# Side-chain swaps in a minibinder against an MTH1187 family protein

The target is an MTH1187 family thiamine-binding protein from an uncultured Bacteroides species.

Target sequence: MSVIMEFAIFPIDKGEHVSQYVKKVVEMIDTLPCKSQLTPMGTIVECDTMDECLAVISKANAILEQDAERVYCTATFDNKPGKKDQMEHKIKAVRGE

Starting binder sequence: GSEEELKRIAVEKGFYEAFDIVQKYPEIAFDLYLEMYKKYGKPWAAILGLEFLKDPKEREEKIKKTPYREVREALRRYQ

All structures and effects on binding described here are computed predictions, plausible but not measured.

## 1. Phe19→Leu + Ile47→Met

In the starting binder, the initial reference, Phe19 rests against target Val18, Ser19 and Val22, and Ile47 against target Tyr72. Predicted binding is essentially unchanged, and the reference stays. Leu19 loses target Val18, which binder Phe52 picks up, while Met47 keeps its predecessor's contact. Both swaps preserve hydrophobic character, which probably explains the tolerance.

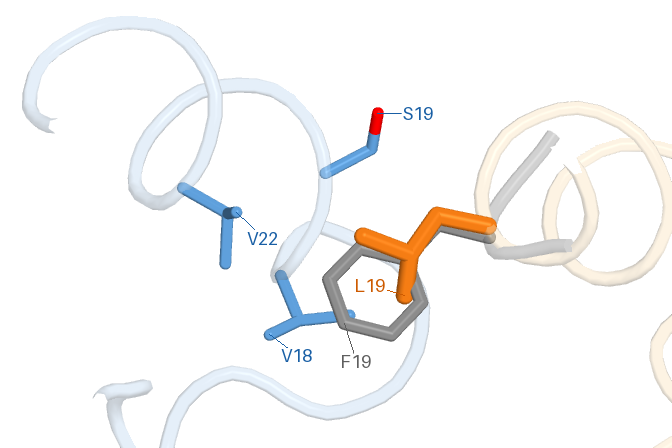
Phe19→Leu beside target Val18, Ser19 and Val22, with the old side chain gray, the new one orange and the target's residues blue. The close-ups each come from a single predicted structure, whose polar contacts are dashed; the description keeps to bonds found in a majority of the models.

## 2. Tyr16→Lys + Glu17→Asp

Binder Tyr16 lies against target Ala8, Val22, Leu38 and Gly42 and hydrogen-bonds to the backbone of target Ile9; binder Glu17 has no stable partner. The mutant is predicted to bind far more weakly, and no reliable complex emerges. Placing a charge in the tyrosine's largely nonpolar site is the likelier cause, although the swaps are not separated.

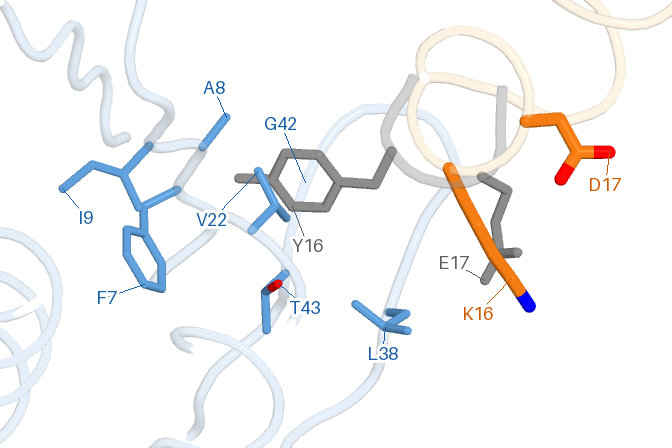
Tyr16→Lys + Glu17→Asp, with target residues including Ala8, Ile9, Val22 and Leu38.

## 3. Gln23→Leu + Ile47→Met + Thr66→Val

Binder Gln23 grazes target Glu16 and His17, Ile47 meets target Tyr72, and Thr66 makes no lasting contact. The predicted effect is negative, and the binder's placement becomes uncertain. Since Met47 is tolerated in mutant 1, suspicion falls on the other swaps, but the contacts offer no explanation.

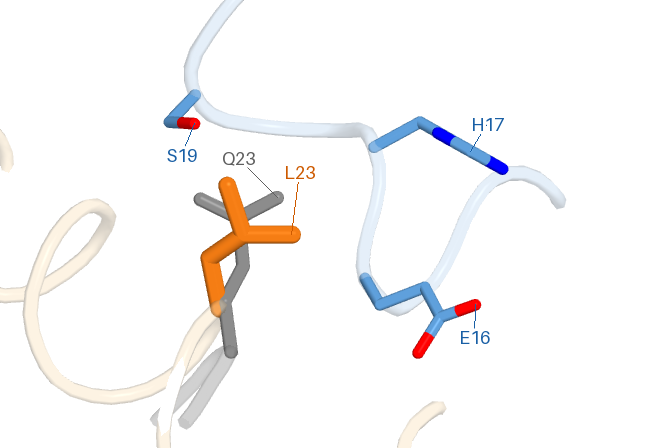
Gln23→Leu near target Glu16, His17 and Ser19.

## 4. Lys42→Glu + Ile47→Ser

Binder Lys42 leans on target Met41, and Ile47 on target Tyr72. The modelled interface deteriorates sharply, leaving no dependable binding geometry. Serine may be too small and polar to cover the tyrosine ring, and the charge reversal at position 42 may add to the cost.

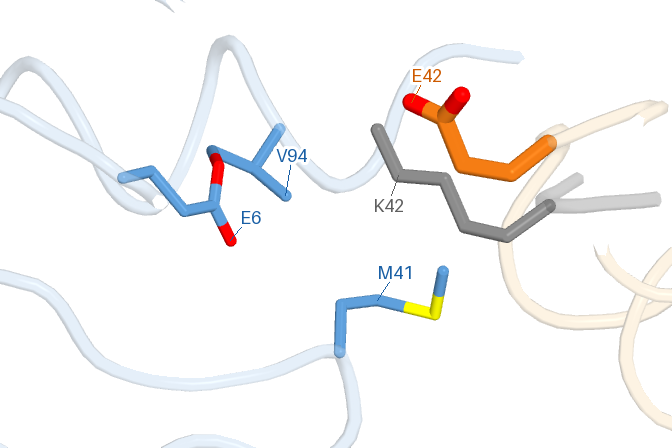
Lys42→Glu with target Glu6, Met41 and Val94.

## 5. Phe15→Arg + Phe19→Pro

Binder Phe15 contacts target Phe10 and Met41, and its backbone hydrogen-bonds to that of target Pro40. Phe19, one helical turn along, covers target Val18, Ser19 and Val22. Much weaker binding is predicted, without a trustworthy arrangement of the chains. Arginine brings charge to a hydrophobic patch and proline tends to break helices; either could suffice.

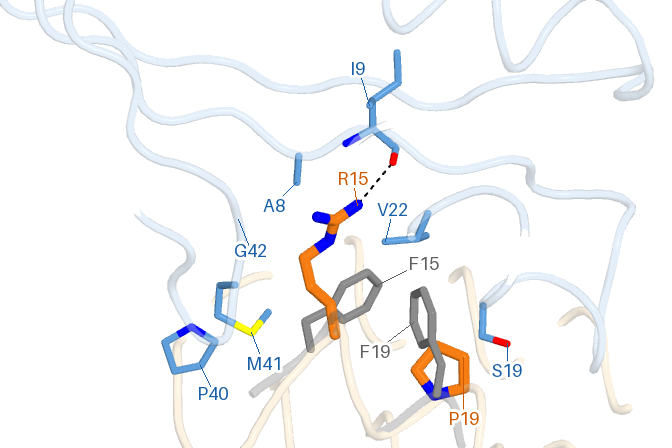
Phe15→Arg + Phe19→Pro, with target residues including Ser19, Val22, Pro40 and Met41.

## 6. Glu17→Tyr + Tyr40→Gly + Trp44→Ser

Binder Glu17 has no steady contact, Tyr40 covers target Pro40 and Met41, and Trp44 spans target Ala8, Phe10, Met41, Tyr72 and Thr74. The predicted effect is strongly negative, and the mutant finds no convincing position. Removing two large aromatic side chains presumably strips away much of the cover around target Met41.

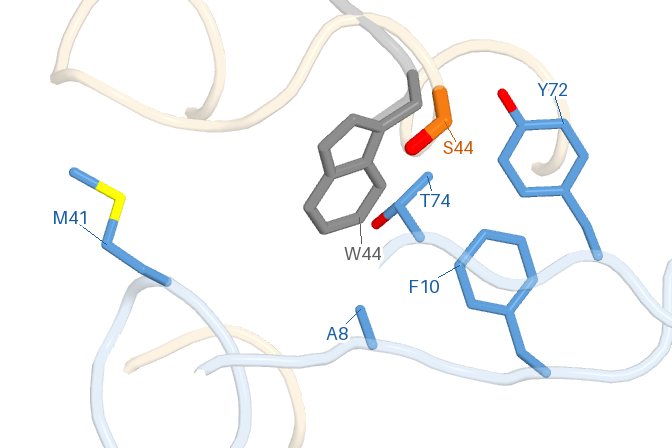
Trp44→Ser against target Ala8, Phe10, Met41, Tyr72 and Thr74.

## 7. Gln23→Leu + Ile47→Met + Glu51→Gly

Binder Gln23 skims target Glu16 and His17, Ile47 touches target Tyr72, and Glu51 lies on target Ile12. This mutant is predicted to bind more tightly and becomes the reference, carrying all three swaps forward.

Met47 now reaches target Phe10 and Ile12 as well as Tyr72, while Leu23 and Gly51 make only glancing contacts. Binder Tyr16 gains target Val26 and trades its hydrogen bond to target Ile9 for one to Thr43. Flexible methionine may exploit the room left by Glu51. Mutant 3 shares Leu23 and Met47, so their value seems to depend on the accompanying swap.

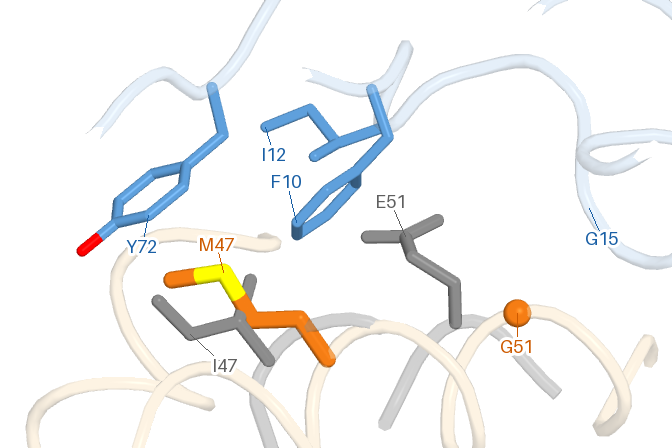
Ile47→Met + Glu51→Gly among target Phe10, Ile12, Gly15 and Tyr72.

## 8. Trp44→His + Met47→Ile + Gly51→Glu

Two swaps restore starting residues: Met47 contacts target Phe10, Ile12 and Tyr72, and Gly51 brushes target Gly15 and Glu16. The third replaces binder Trp44, which spreads from target Met41 to Phe10 and Tyr72. The modelled interface deteriorates, and the reference is kept.

His44 loses target Phe10, Ile47 loses target Ile12, and binder Tyr16 gives up target Val26, Leu38 and Thr43. New hydrogen bonds to the target backbone, from His44 to Met41 and from Glu51 to Lys14 and Gly15, apparently cannot offset the lost nonpolar packing.

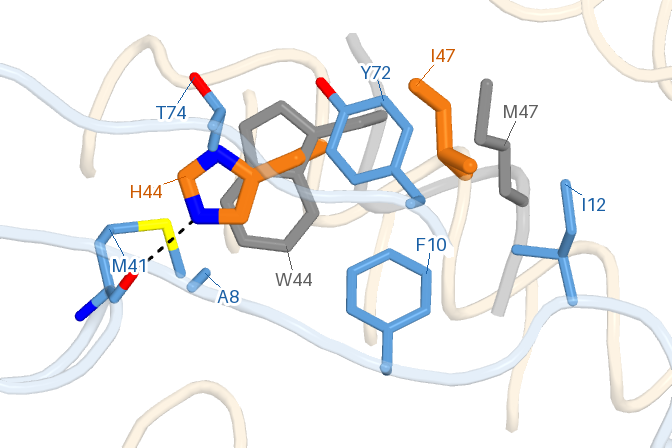
Trp44→His + Met47→Ile, with target residues including Phe10, Ile12, Met41 and Tyr72.

## 9. Lys13→Thr + Lys42→Trp + Trp44→Arg

Binder Lys13 only just reaches target Pro40, while Lys42 and Trp44 both contact target Met41, the tryptophan also covering Phe10 and Tyr72. Predicted binding is far weaker, with no well-defined complex. Arginine probably suits the tryptophan's hydrophobic site poorly, and a new tryptophan two positions away does not rescue the mutant.

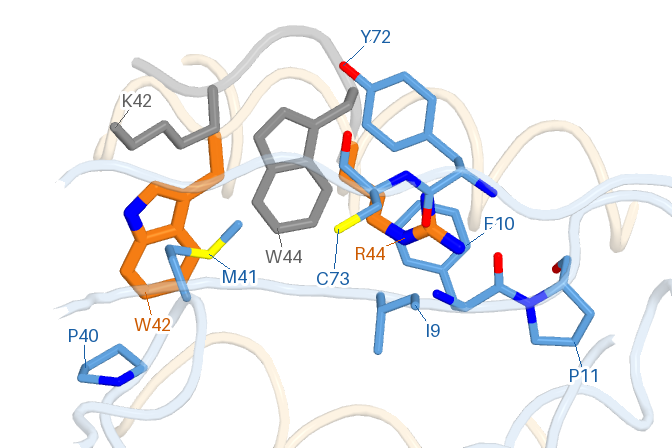
Trp44→Arg + Lys42→Trp laid onto the reference's pose, near target Phe10, Pro40, Met41 and Tyr72.

## 10. Phe19→Val + Tyr40→Met

Binder Phe19 sits on target Val18, Ser19 and Val22, and Tyr40 on target Pro40 and Met41. The predicted effect is heavily negative, and the docking is unresolved. Hydrophobicity alone seems insufficient: valine is shorter and less helix-friendly than the leucine tolerated earlier, and methionine lacks a flat ring to lay against proline.

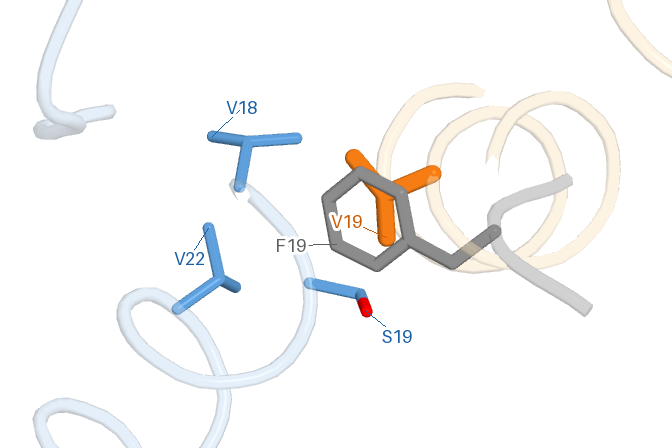
Phe19→Val facing target Val18, Ser19 and Val22.

## 11. Gly14→Asp + Arg77→Lys

Binder Gly14, in a loop, lightly touches target Pro40, and Arg77 has a backbone hydrogen bond with target Arg70. The mutant is predicted to bind much more weakly and cannot be placed with confidence. Arg77→Lys is conservative, so aspartate may be responsible, crowding the target or straining the turn before binder Phe15.

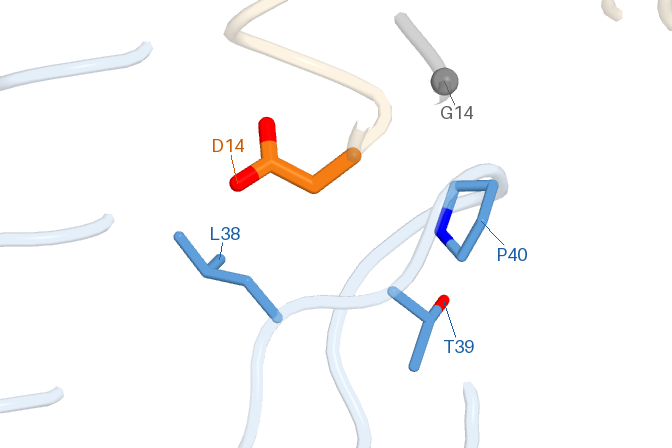
Gly14→Asp next to target Leu38, Thr39 and Pro40.

## 12. Tyr16→Ser + Leu23→Asn + Lys54→Arg

Binder Tyr16 contacts target Val22, Val26, Leu38 and Gly42 and hydrogen-bonds to Thr43. Leu23 grazes target Glu16 and Ser19, and Lys54 forms a salt bridge with that glutamate. The modelled interface deteriorates severely, and no credible complex remains. Serine retains a hydroxyl but lacks tyrosine's reach and bulk, probably leaving its site empty.

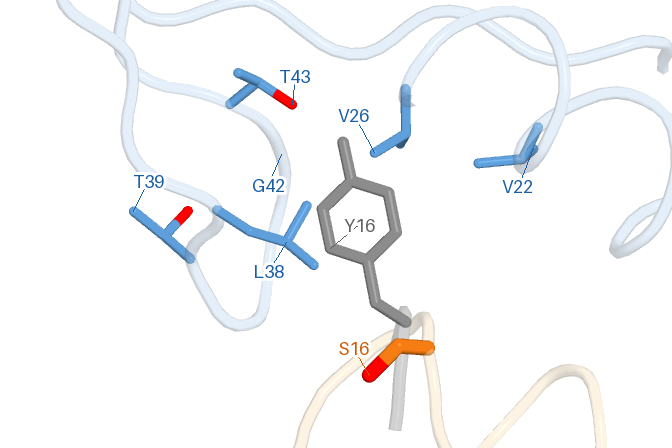
Tyr16→Ser, with target residues including Val22, Val26, Leu38 and Thr43.

## 13. Lys54→Tyr + Tyr78→Ile

Binder Lys54 pairs with target Glu16, while Tyr78 makes marginal contact with target Ile12 and Arg70. The predicted effect is strongly negative, with the binder's orientation left uncertain. Tyrosine cannot keep the salt bridge, but these peripheral contacts do not readily explain so large a loss.

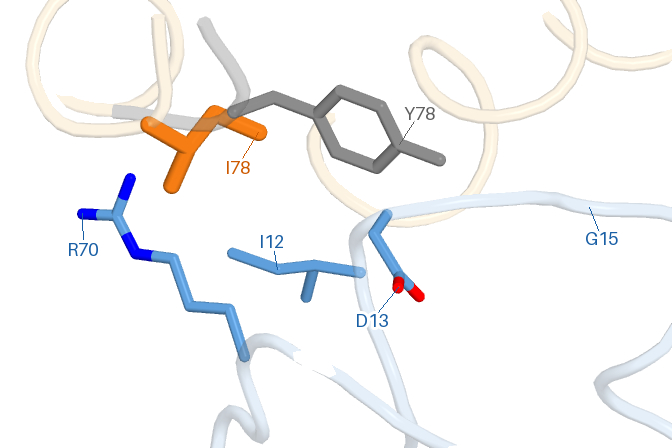
Tyr78→Ile near target Ile12, Asp13, Gly15 and Arg70.

## 14. Phe15→Glu + Arg77→Leu + Gln79→Ala

Binder Phe15 lies against target Ala8 and Met41 and shares a backbone hydrogen bond with Pro40. Arg77 has its backbone bond with target Arg70, which Gln79 merely brushes. Far weaker binding is predicted, and the chains adopt no reliable arrangement. As in mutant 5, a charge in place of Phe15 is a plausible, though not isolated, cause.

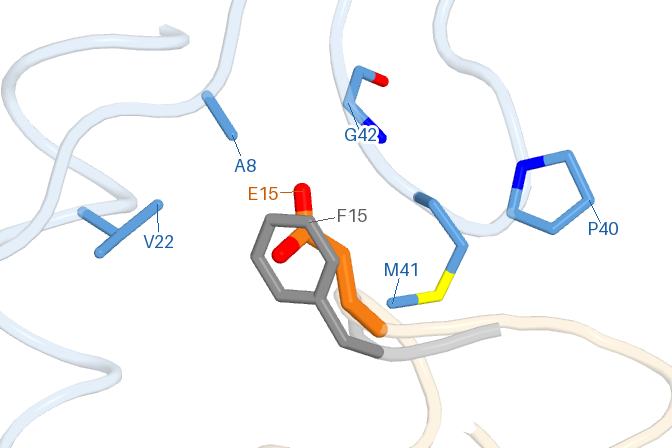
Phe15→Glu, with target residues including Ala8, Pro40 and Met41.

## 15. Phe19→Leu + Ala45→Val + Gly49→Ala

Binder Phe19 covers target Val18, Ser19 and Val22, Ala45 scarcely reaches target Met41, and Gly49 has no steady contact. The modelled interface improves greatly, and this mutant becomes the reference.

Leu19 keeps all three partners, and Val45 presses against target Met41. Ala49 stays off the target but may stabilize its helix. Binder Phe15 regains target Phe10, Asp20 hydrogen-bonds to target Ser19, and binder Val22 meets target Glu16. The Lys54 salt bridge and Arg77 hydrogen bond disappear, suggesting that neither is essential. Leu19 brings no gain in mutant 1, so the benefit may come from the other swaps or the combination.

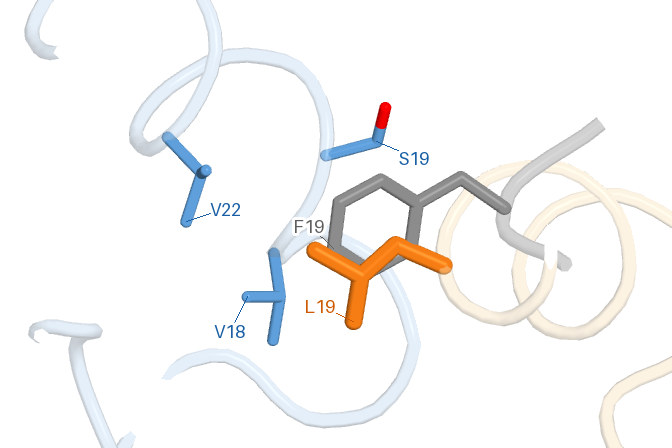
Phe19→Leu alongside target Val18, Ser19 and Val22.

## 16. Leu23→Arg + Lys54→Pro

Binder Leu23 now rests on target Glu16 and His17, and Lys54 grazes target Asp13. The mutant is predicted to bind more tightly, and both swaps are kept. Arg23 lightly touches target Glu16, His17 and Gln20, Pro54 has no lasting contact, and binder Met36 regains target Met41. Arginine may suit this polar edge, and proline may stiffen its loop, but the contacts establish neither explanation.

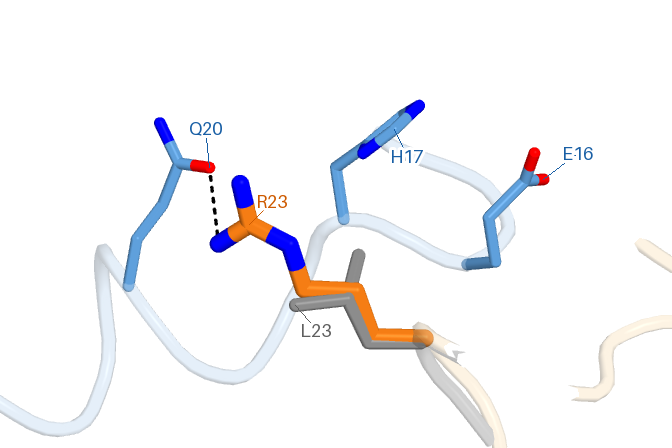
Leu23→Arg near target Glu16, His17 and Gln20.

## What the predictions favor

Mutant 16 is the best design overall, with a confidently modelled interface and much tighter predicted binding than the start. It carries Phe19→Leu + Gln23→Arg + Ala45→Val + Ile47→Met + Gly49→Ala + Glu51→Gly + Lys54→Pro.

Final binder sequence: GSEEELKRIAVEKGFYEALDIVRKYPEIAFDLYLEMYKKYGKPWVAMLALGFLPDPKEREEKIKKTPYREVREALRRYQ

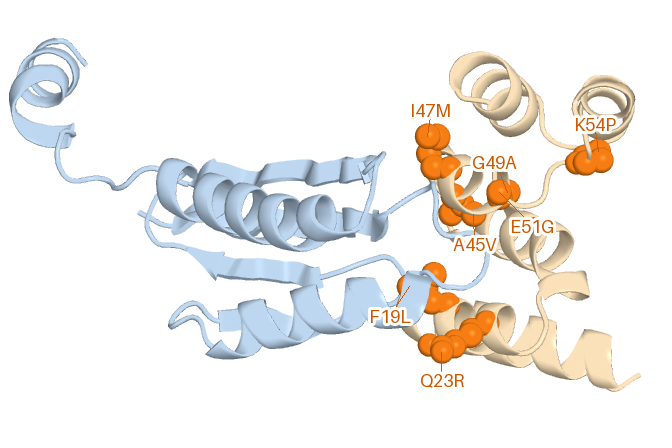
The final complex, with the target pale blue, the binder pale orange and side chains that differ from the start as orange spheres.

The predictions favor an aromatic core, although swaps are always grouped and individual roles remain inferences. Binder Phe15 and Trp44 cover target Phe10 and Met41, with the tryptophan extending to Ala8, Tyr72 and Thr74. Binder Tyr16 supplies a ring for target Val22, Val26 and Leu38 and a hydrogen bond to Thr43, while binder Tyr40 lies over target Pro40 and Met41.

Around this core, the favored binder has leucine or phenylalanine at 19 for target Val18, Ser19 and Val22, and methionine at 47, together with glycine at 51, for target Phe10, Ile12 and Tyr72. Glycine at 14, lysine at 42, valine at 45 and alanine at 49 are also worth keeping. The edge near target Glu16 accepts arginine at 23 and does not appear to need a salt bridge from position 54.

The swaps to avoid are those that put charged or small side chains at binder positions 15, 16 and 44, shrink 40, place proline or valine at 19, or exchange nonpolar packing for extra hydrogen bonds.